Scientist: The binder covers a helix of bacterial ribosomal protein uS9, the loop after it and a strand near the N-terminus. It is an antibody Fv, numbered sequentially along each chain.

Target: MDDRTYATGRRKEAIAKVWIRPGQGEIIVNNKEMGAYFNRKTAEMVVRQPMVLTETLTSVDIKATVLGGGLSGQAGALRLGISKALMFSNPDFRAPLKKAGFLTRDSRKVERKKYGRPGARKRFQFSKR

Starting design: VH: EVQLVQSGAEVKKPGASVKVSCKASGYTFDEDISHWVRQAPGQGLEWIGGIVPGLDVAYYRRKFQGRVTMTADTSTSTVYMELSSLRSEDTAVYYCARNDYERRGGSSAIVYWGQGTLVTVSS VL: DVQVTQSPSSLSASVGDRVTITCRSSQSLLSKLGKNGLSWYLHKPGKAPQLLIYDASTRASGVPDRFSGSGSGTDFTLTISSLQPEDFATYYCLQYLYLPPTFGQGTKVEIK

Here is the predicted structure of the unmutated complex.
């Protein structure tokens, strides 16, 4: 039985499907070790960012498939998917991941609107009750 | 407040599938976890799985893996749970439920519950 | 899976009694942010569960102040200071720090 949390992420033309579970820090992308898949340290660093921020780099295993785009876009898509799965698996991670901008495709625009417009969000919730 | 309204009772035969809907009102759909919980007759509450439709995130409890699929239609604020290969022990009241991160200080506690949907599986 | 075990499984009490129900977790539920991922629910037949306490000790909106939650880490308590007729029900704790979230087995509070 697979006890993984599933999420997807998109960046540009890249799509990532991500499965995360408690583990030892293994990261498999398209059936290869992540370093072997990307062979580019900047892409590897982008993928690791959410786990460095949440201090889970050695406590989760990740399996992912990526399609489309270039390696930079795929790393961004992976980061988004990983961040979504981490937030779901541990609610303590939500605030730091959102503050770092790892939870949106356009982190500066979409997430700020949802949180930075209390009247619109408050009115929407109250008027729907 | 958020209201969750579920579809009506279902009677199914073993081996069939059931799909229960849960429509939310008065709430943004895309950030909170939509949960499904059931209670079989004479038993306690059992968590089945959850999704976050706006983030395309899902987790299913191991015993239901392969038989359960949770989906959403964000345009209608409706979440669905489909359970396949039904057995008599799947007879239960099924609840949808939600947390409320923004009004509960970031807590993942389940706050809102649907009225429940009785699913009866009989030979 | 993290197990949570309630005690007692059932109890008989009279209106006005102080009732204490405990919930023990197989792992600490204290998060890095200092919150305990444990909630308490009241459940009556034919009704949806009702949230009483979340984050171990925070009373949910509209819940009477006779209900209180306490504890941290692995040991938690729900206390009803003066039992009322509407409080006869089954009570559940739920841990939601770890996936999957897991309920206790329930505590049925019956009239004596």
């Amino acid at each position: 039985m697979d006890d993984r949390t599933y999420a997807t992420g998109r960046r540009k033309e890249a799509i990532a499907k991500v499965w995360i579970r408690p583990g030892q820090g293994e990261i498999i992308v398209n059936n290869k070790e992540m370093g072997a898949y990307f062979n580019r340290k900047t892409a590897e660093m982008v993928v690791r960012q959410p786990m460095v921020l949440t201090e889970t780099l050695t406590s989760v295993d990740i399996k992912a498939t990526v399609l489309g785009g270039g390696l930079s876009g795929q790393a961004g898509a992976l980061r988004l998917g990983i961040s979504k799965a981490l937030m779901f698996s541990n609610p303590d991670f939500r605030a730091p991941l959102k503050k770092a901008g790892f939870l949106t495709r356009d982190s500066r625009k979409v997430e700020r609107k949802k949180y930075g417009r209390p009247g619109a969000r408050k009115r929407f919730q109250f008027s729907k009750r | 407040e958020v209201q969750l309204v579920q579809s009506g009772a279902e009677v199914k035969k073993p081996g069939a599938s059931v799909k229960v809907s849960c429509k939310a009102s008065g709430y943004t759909f895309d950030e909170d976890i939509s949960h499904w919980v059931r209670q079989a007759p004479g038993q306690g509450l059992e968590w089945i799985g959850g999704i976050v439709p706006g983030l395309d995130v899902a987790y299913y409890r191991r015993k239901f893996q392969g038989r359960v699929t949770m989906t959403a239609d964000t345009s209608t604020s409706t979440v669905y749970m489909e359970l396949s290969s039904l057995r008599s022990e799947d007879t239960a009241v099924y609840y949808c439920a939600r947390n409320d991160y923004e009004r509960r200080g970031g807590s993942s506690a389940i706050v809102y519950w649907g009225q429940g949907t009785l699913v009866t599986v009989s030979s | 899976d993290v197990q949570v075990t309630q005690s007692p499984s059932s109890l008989s009490a009279s209106v006005g009694d102080r009732v204490t129900i405990t919930c023990r977790s197989s792992q600490s539920l204290l998060s890095k942010l200092g919150k305990n991922g444990l909630s308490w629910y009241l459940h009556k037949p034919g009704k949806a569960p009702q949230l009483l306490i979340y984050d171990a000790s925070t009373r949910a909106s509209g819940v009477p102040d006779r209900f209180s939650g306490s504890g941290s880490g692995t040991d938690f308590t729900l206390t009803i200071s003066s039992l009322q007729p509407e409080d006869f029900a089954t009570y559940y704790c739920l841990q939601y720090l770890y996936l999957p979230p897991t309920f206790g087995q329930g505590t049925k509070v019956e009239i004596k």

Colleague: Every structure and outcome here is computed, and only experiments could confirm them. We'll call binder residues heavy or light; the others are the target's.

Scientist: Heavy Asp56 rests against Thr8 and hydrogen-bonds to it, including backbone to backbone. After heavy D56L, how well does this binder bind?

Colleague: Probably far less well, and no reliable pose emerges. Leucine likely removes a polar partner that Thr8 needs.

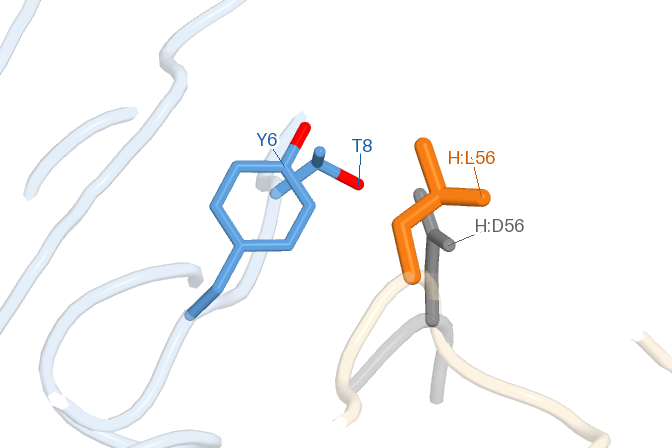
Heavy D56L on the earlier pose near Tyr6 and Thr8, with the old side chain gray, the new one orange and target residues blue. Throughout, dashed lines are the polar contacts of just the one model drawn; some don't hold up in repeat predictions, and the text doesn't count them.

Scientist: Heavy Tyr101 lies against Arg94. Would the heavy Y101Q variant bind better or worse than the running best?

Colleague: Far worse, the prediction says, with its placement uncertain. Arginine's flat, charged end may need an aromatic face to lean on.

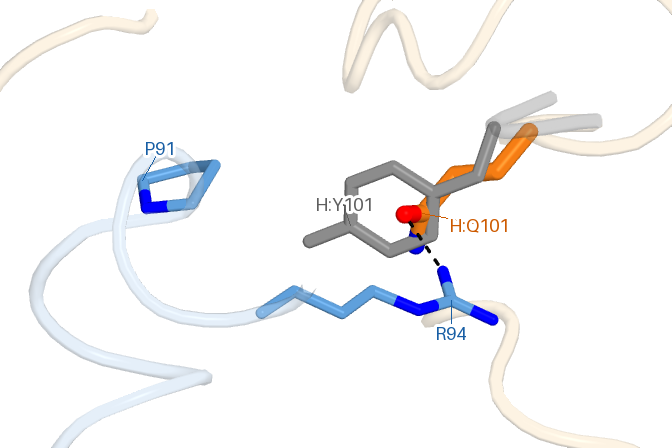
Heavy Y101Q near Pro91 and Arg94.

Scientist: Take heavy Y101E with light L33W and L97F. The old residues respectively contact Arg94, contact Asp92, and graze Ser89, Asn90 and Pro91. Claim: this variant binds better. Agree or disagree?

Colleague: Disagree; predicted binding is much weaker, without a dependable pose. Losing the tyrosine again is a suspect, but the mutations can't be separated.

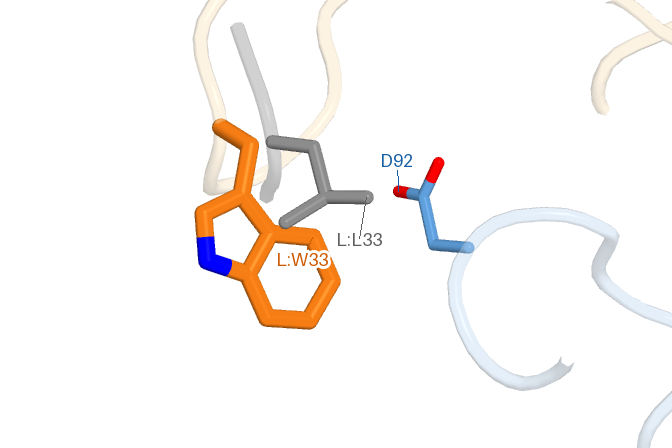
Light L33W on the earlier pose, beside Asp92.

Scientist: Light Lys32 has a salt bridge with Glu55 and a backbone hydrogen bond to Asp92. In what direction, if any, would light K32L move binding?

Colleague: Sharply downward in the model, which finds no convincing arrangement. Leucine cannot pair with Glu55's charge, which may matter in this design.

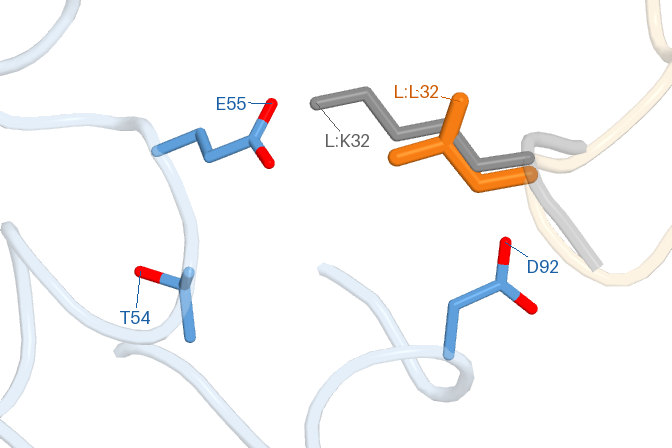
Light K32L on the earlier pose, near Glu55 and Asp92.

Scientist: Heavy Val57 nestles against Lys84 and Phe88 on the helix. Does heavy V57W make the binder less effective?

Colleague: Yes, far less by prediction, and its position is unresolved. Tryptophan is probably too bulky for the space between helix and strand.

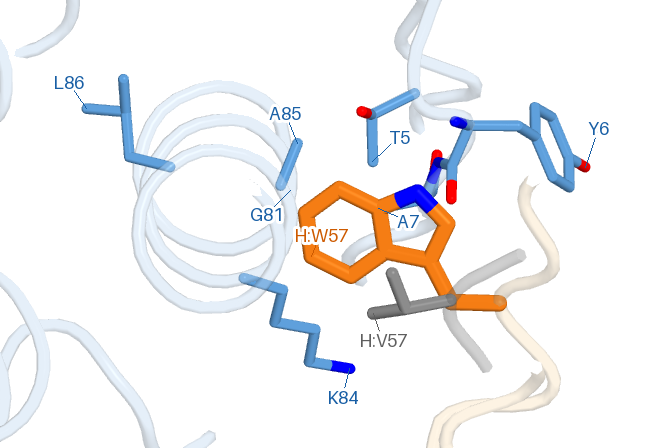
Heavy V57W on the earlier pose, near Ala7, Lys84 and Ala85.

Scientist: Heavy Glu102 just brushes Arg94. Does heavy E102Y strengthen the binder's hold?

Colleague: No, modelled binding weakens, so the starting design remains the running best. The new contacts are uncertain, but a negative charge may suit this basic patch.

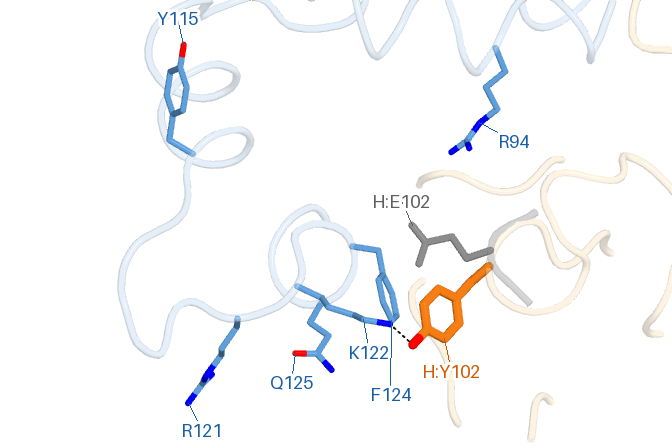
Heavy E102Y with Arg94, Tyr115 and Phe124.

Scientist: Light Gly37, in CDR-L1, has no lasting target contact. How well does the binder do after light G37Y?

Colleague: Probably better, and this becomes the running best. The tyrosine lies against Pro91 and Asp92 and hydrogen-bonds to Asp92. The pose shifts: heavy Glu31 gains a backbone hydrogen bond to Arg94, light Lys32 loses its own to Asp92, and heavy Ser108 eases off Pro91. Filling unused space beside the loop plausibly outweighs those losses.

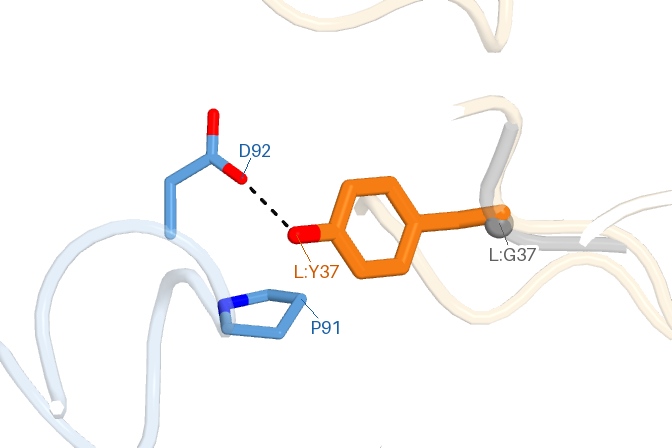
Light G37Y near Pro91 and Asp92, with the old binder laid onto the new pose.

Scientist: Light Leu33 leans on Asp92. Would light L33N bind better or worse than the running best?

Colleague: Neither; it is predicted to be about the same and isn't kept. Asparagine adds a hydrogen bond to Asp92, and heavy Gln65 gains one to Asp2's backbone, but heavy Glu31 loses its new bond. These may cancel.

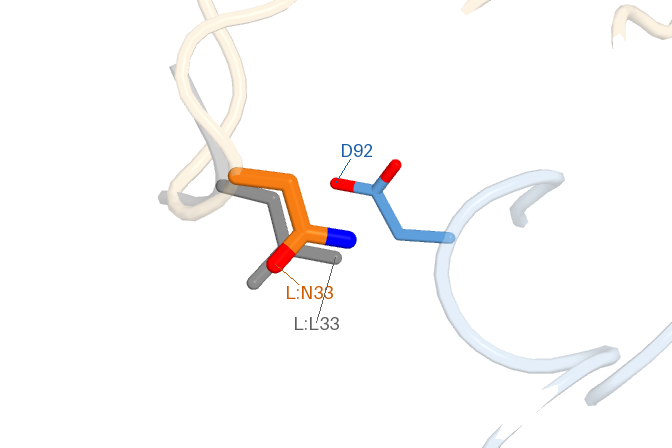
Light L33N beside Asp92, with the old binder laid onto the new pose.

Scientist: Heavy D56R replaces the aspartate bonded to Thr8. Claim: this variant beats the running best. Agree?

Colleague: Disagree; expected binding is far worse, with no trustworthy pose. Since leucine also fares badly, this strand seems to prefer a short hydrogen-bond acceptor.

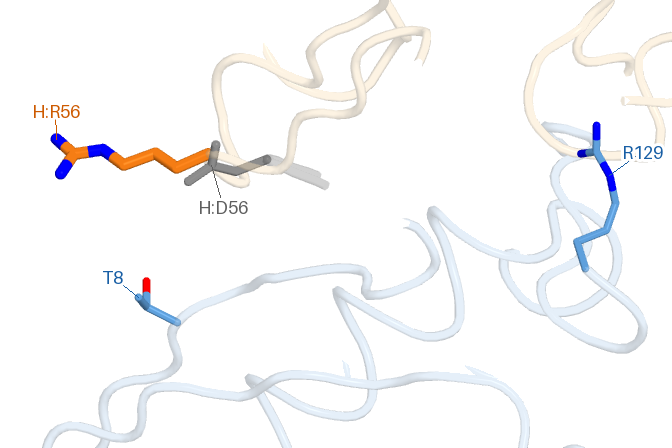
Heavy D56R with Thr8 and Arg129.

Scientist: Heavy Arg104, in CDR-H3, makes no consistent contact. Which way, if any, would heavy R104L move binding?

Colleague: Upward, by prediction, so it is carried forward. Leucine makes no consistent contact either; the pose shifts and heavy Glu31 loses its backbone bond to Arg94. The contacts don't explain the gain.

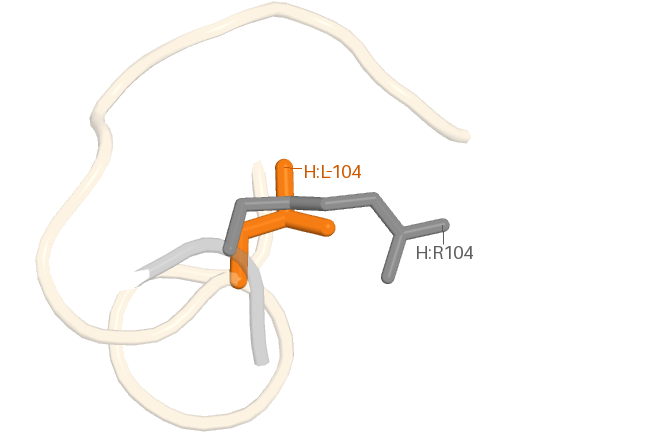
Heavy R104L, with no target residue close enough to draw.

Scientist: Heavy Ala58 pairs backbones with Tyr6, light Leu33 touches Asp92, and light Leu97 now touches Pro91. Does heavy A58R with light L33K and L97Y make the binder less effective?

Colleague: No, about equally effective in the model, and none is kept. The arginine retains the backbone bond and rests on Tyr6, and heavy Val57 reaches Ala7 in a shifted pose. Both new light residues only skim the target, perhaps offsetting that.

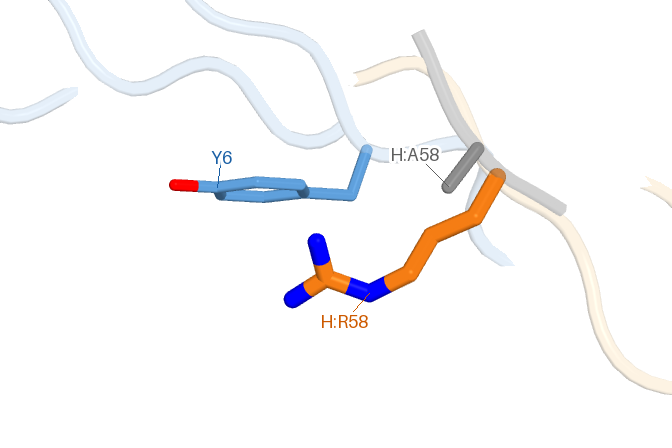
Heavy A58R beside Tyr6.

Scientist: Does light L33S, replacing that leucine against Asp92, strengthen the hold?

Colleague: No, computed binding stays roughly where it was, so leucine remains. Serine hydrogen-bonds to Asp92 through side chain and backbone, apparently an even trade for leucine's packing.

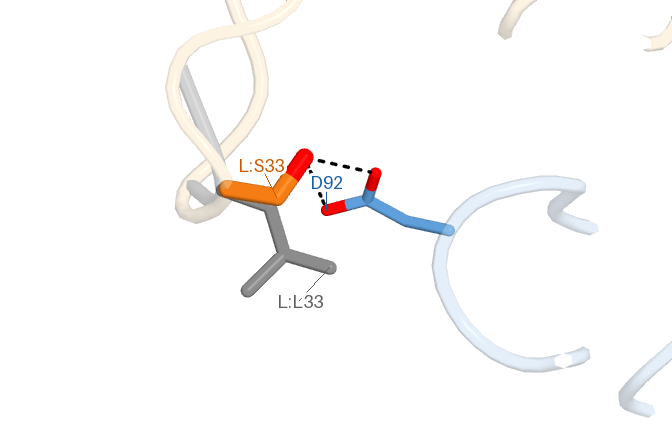
Light L33S beside Asp92.

Scientist: Heavy Phe29 has no regular partner on the target. How well does the heavy F29D variant bind?

Colleague: Probably about as well, and it is set aside. Aspartate forms a salt bridge with Lys114, but the binder shifts, costing Asp3 its hydrogen bond with heavy Tyr59 and its packing with heavy Arg62. Gain and loss may balance.

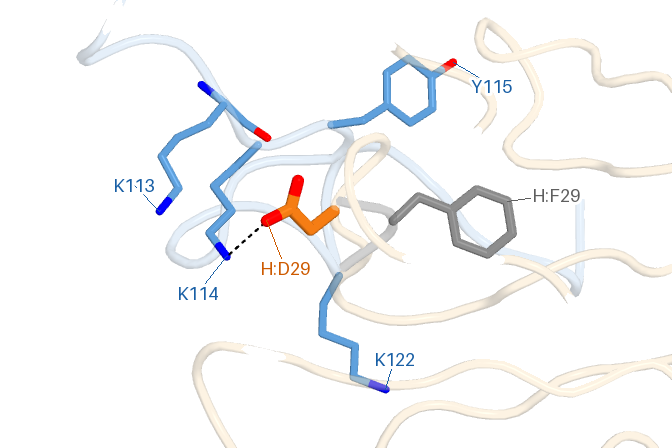
Heavy F29D near Lys113, Lys114 and Lys122.

Scientist: Heavy Tyr101 still lies against Arg94. Would heavy Y101Q bind better or worse than the current running best?

Colleague: Far worse, as modelled. Glutamine touches Arg94 and even hydrogen-bonds to it, but the pose moves, breaking heavy Tyr59's bond to Asp3 and light Leu97's packing on Pro91. A hydrogen bond seems a poor substitute for the ring.

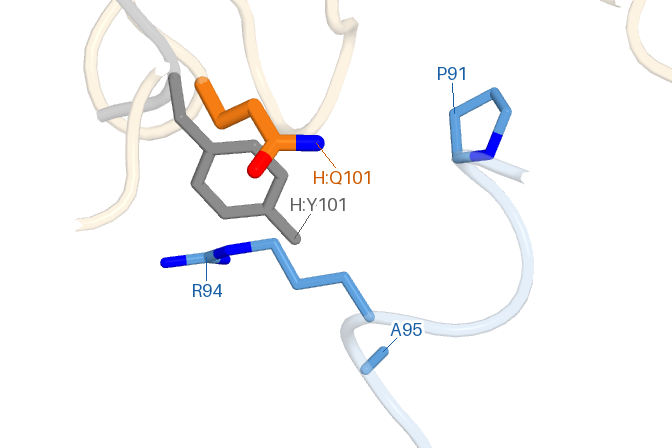
Heavy Y101Q near Pro91, Arg94 and Ala95.

Scientist: Consider heavy D30Q, D56H and V57M. The first position has no stable contact, the second holds Thr8, and the third meets Lys84 and Phe88. Claim: this variant binds better. Agree?

Colleague: Disagree; predicted binding falls steeply. Methionine keeps valine's contacts and adds Ala7, but histidine lets go of Thr8, and the shifted pose loosens contacts with Asp3. Losing Thr8 would fit the other heavy Asp56 variants, though no mutation is isolated here.

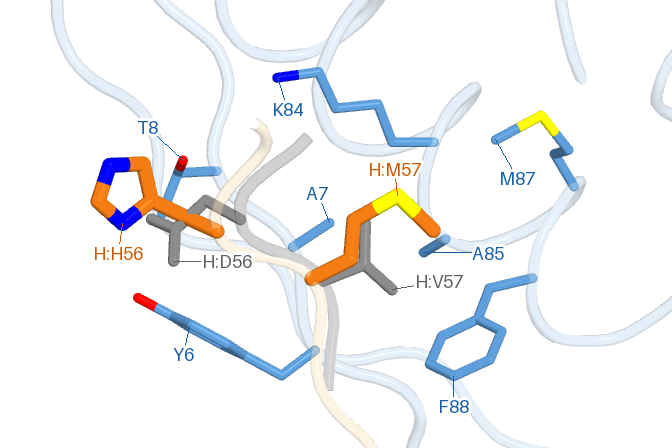
Heavy V57M and D56H near Ala7, Thr8, Lys84 and Phe88.

Scientist: Heavy Gly54 lacks a persistent contact. In what direction would heavy G54R move binding?

Colleague: It stays put in the prediction, so glycine remains. Arginine only grazes Phe124, probably too lightly to matter.

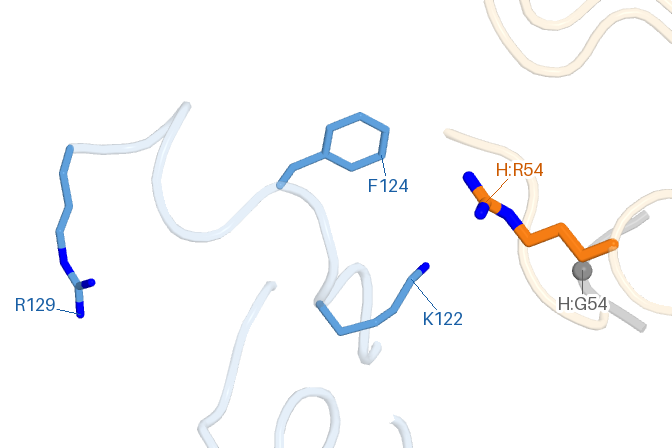
Heavy G54R with Lys122, Phe124 and Arg129.

Scientist: Heavy Ile51 brushes Phe88, heavy Ala58 pairs with Tyr6's backbone, and heavy Ser108 skims Pro91. Do heavy I51R, A58I and S108E together make the binder less effective?

Colleague: No, they are expected to make it more effective, and all are kept. The arginine still brushes Phe88 and the isoleucine preserves the backbone bond, while the glutamate presses on Pro91 and forms a salt bridge with Arg94. As the pose shifts, heavy Glu31 swaps its Arg94 salt bridge for a backbone hydrogen bond, heavy Val57 gains Ala7, and heavy Asp56 loses packing against Thr8. The glutamate is a plausible contributor, but the credit belongs to the set.

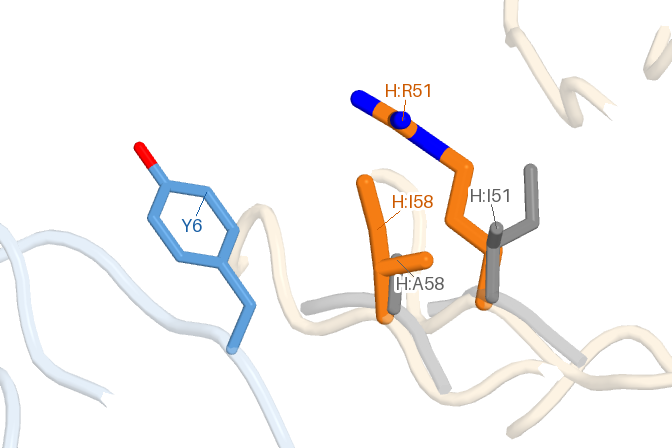
Heavy A58I and I51R, with Tyr6.

Scientist: Which design is best overall?

Colleague: That one, carrying light G37Y and heavy I51R, A58I, R104L and S108E. It is predicted to bind far better than the start, with a confidently modelled interface.

Final design: VH: EVQLVQSGAEVKKPGASVKVSCKASGYTFDEDISHWVRQAPGQGLEWIGGRVPGLDVIYYRRKFQGRVTMTADTSTSTVYMELSSLRSEDTAVYYCARNDYERLGGSEAIVYWGQGTLVTVSS VL: DVQVTQSPSSLSASVGDRVTITCRSSQSLLSKLGKNYLSWYLHKPGKAPQLLIYDASTRASGVPDRFSGSGSGTDFTLTISSLQPEDFATYYCLQYLYLPPTFGQGTKVEIK

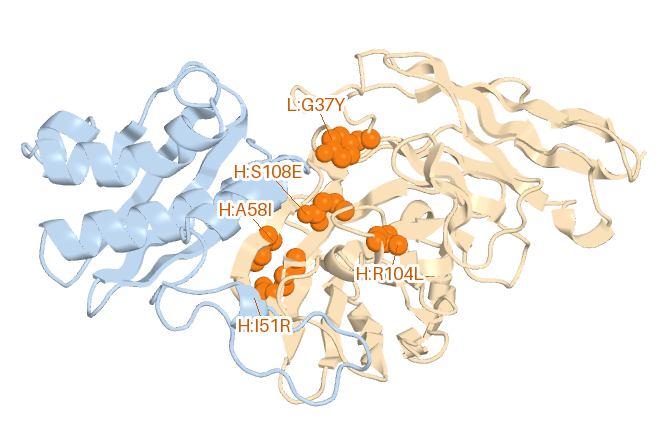
The final complex, target pale blue and binder pale orange, with side chains that differ from the start as orange spheres.

Scientist: So what does this target want from a binder?

Colleague: Along the N-terminal stretch, the predictions favor aspartate at heavy 56 for Thr8, backbone pairing from heavy 58 to Tyr6, and heavy Tyr59 and Arg62 at Asp3. Around Phe88 they favor compact hydrophobic residues: heavy Ile33, Val52 and Val57, and light Leu99.

At Pro91 and Asp92 they favor tyrosine at light 37, while light 33 accepts leucine or a small polar residue. Arg94 and Lys98 appear to want the ring of heavy Tyr101 with acidic neighbours at heavy 31, 102 and perhaps 108.

They argue against replacing heavy Asp56 or Tyr101, crowding heavy 57 with tryptophan, or putting leucine at light 32, although that lysine's salt bridge is absent from the final interface. An added hydrogen bond or salt bridge may bring no predicted gain when contacts elsewhere give way.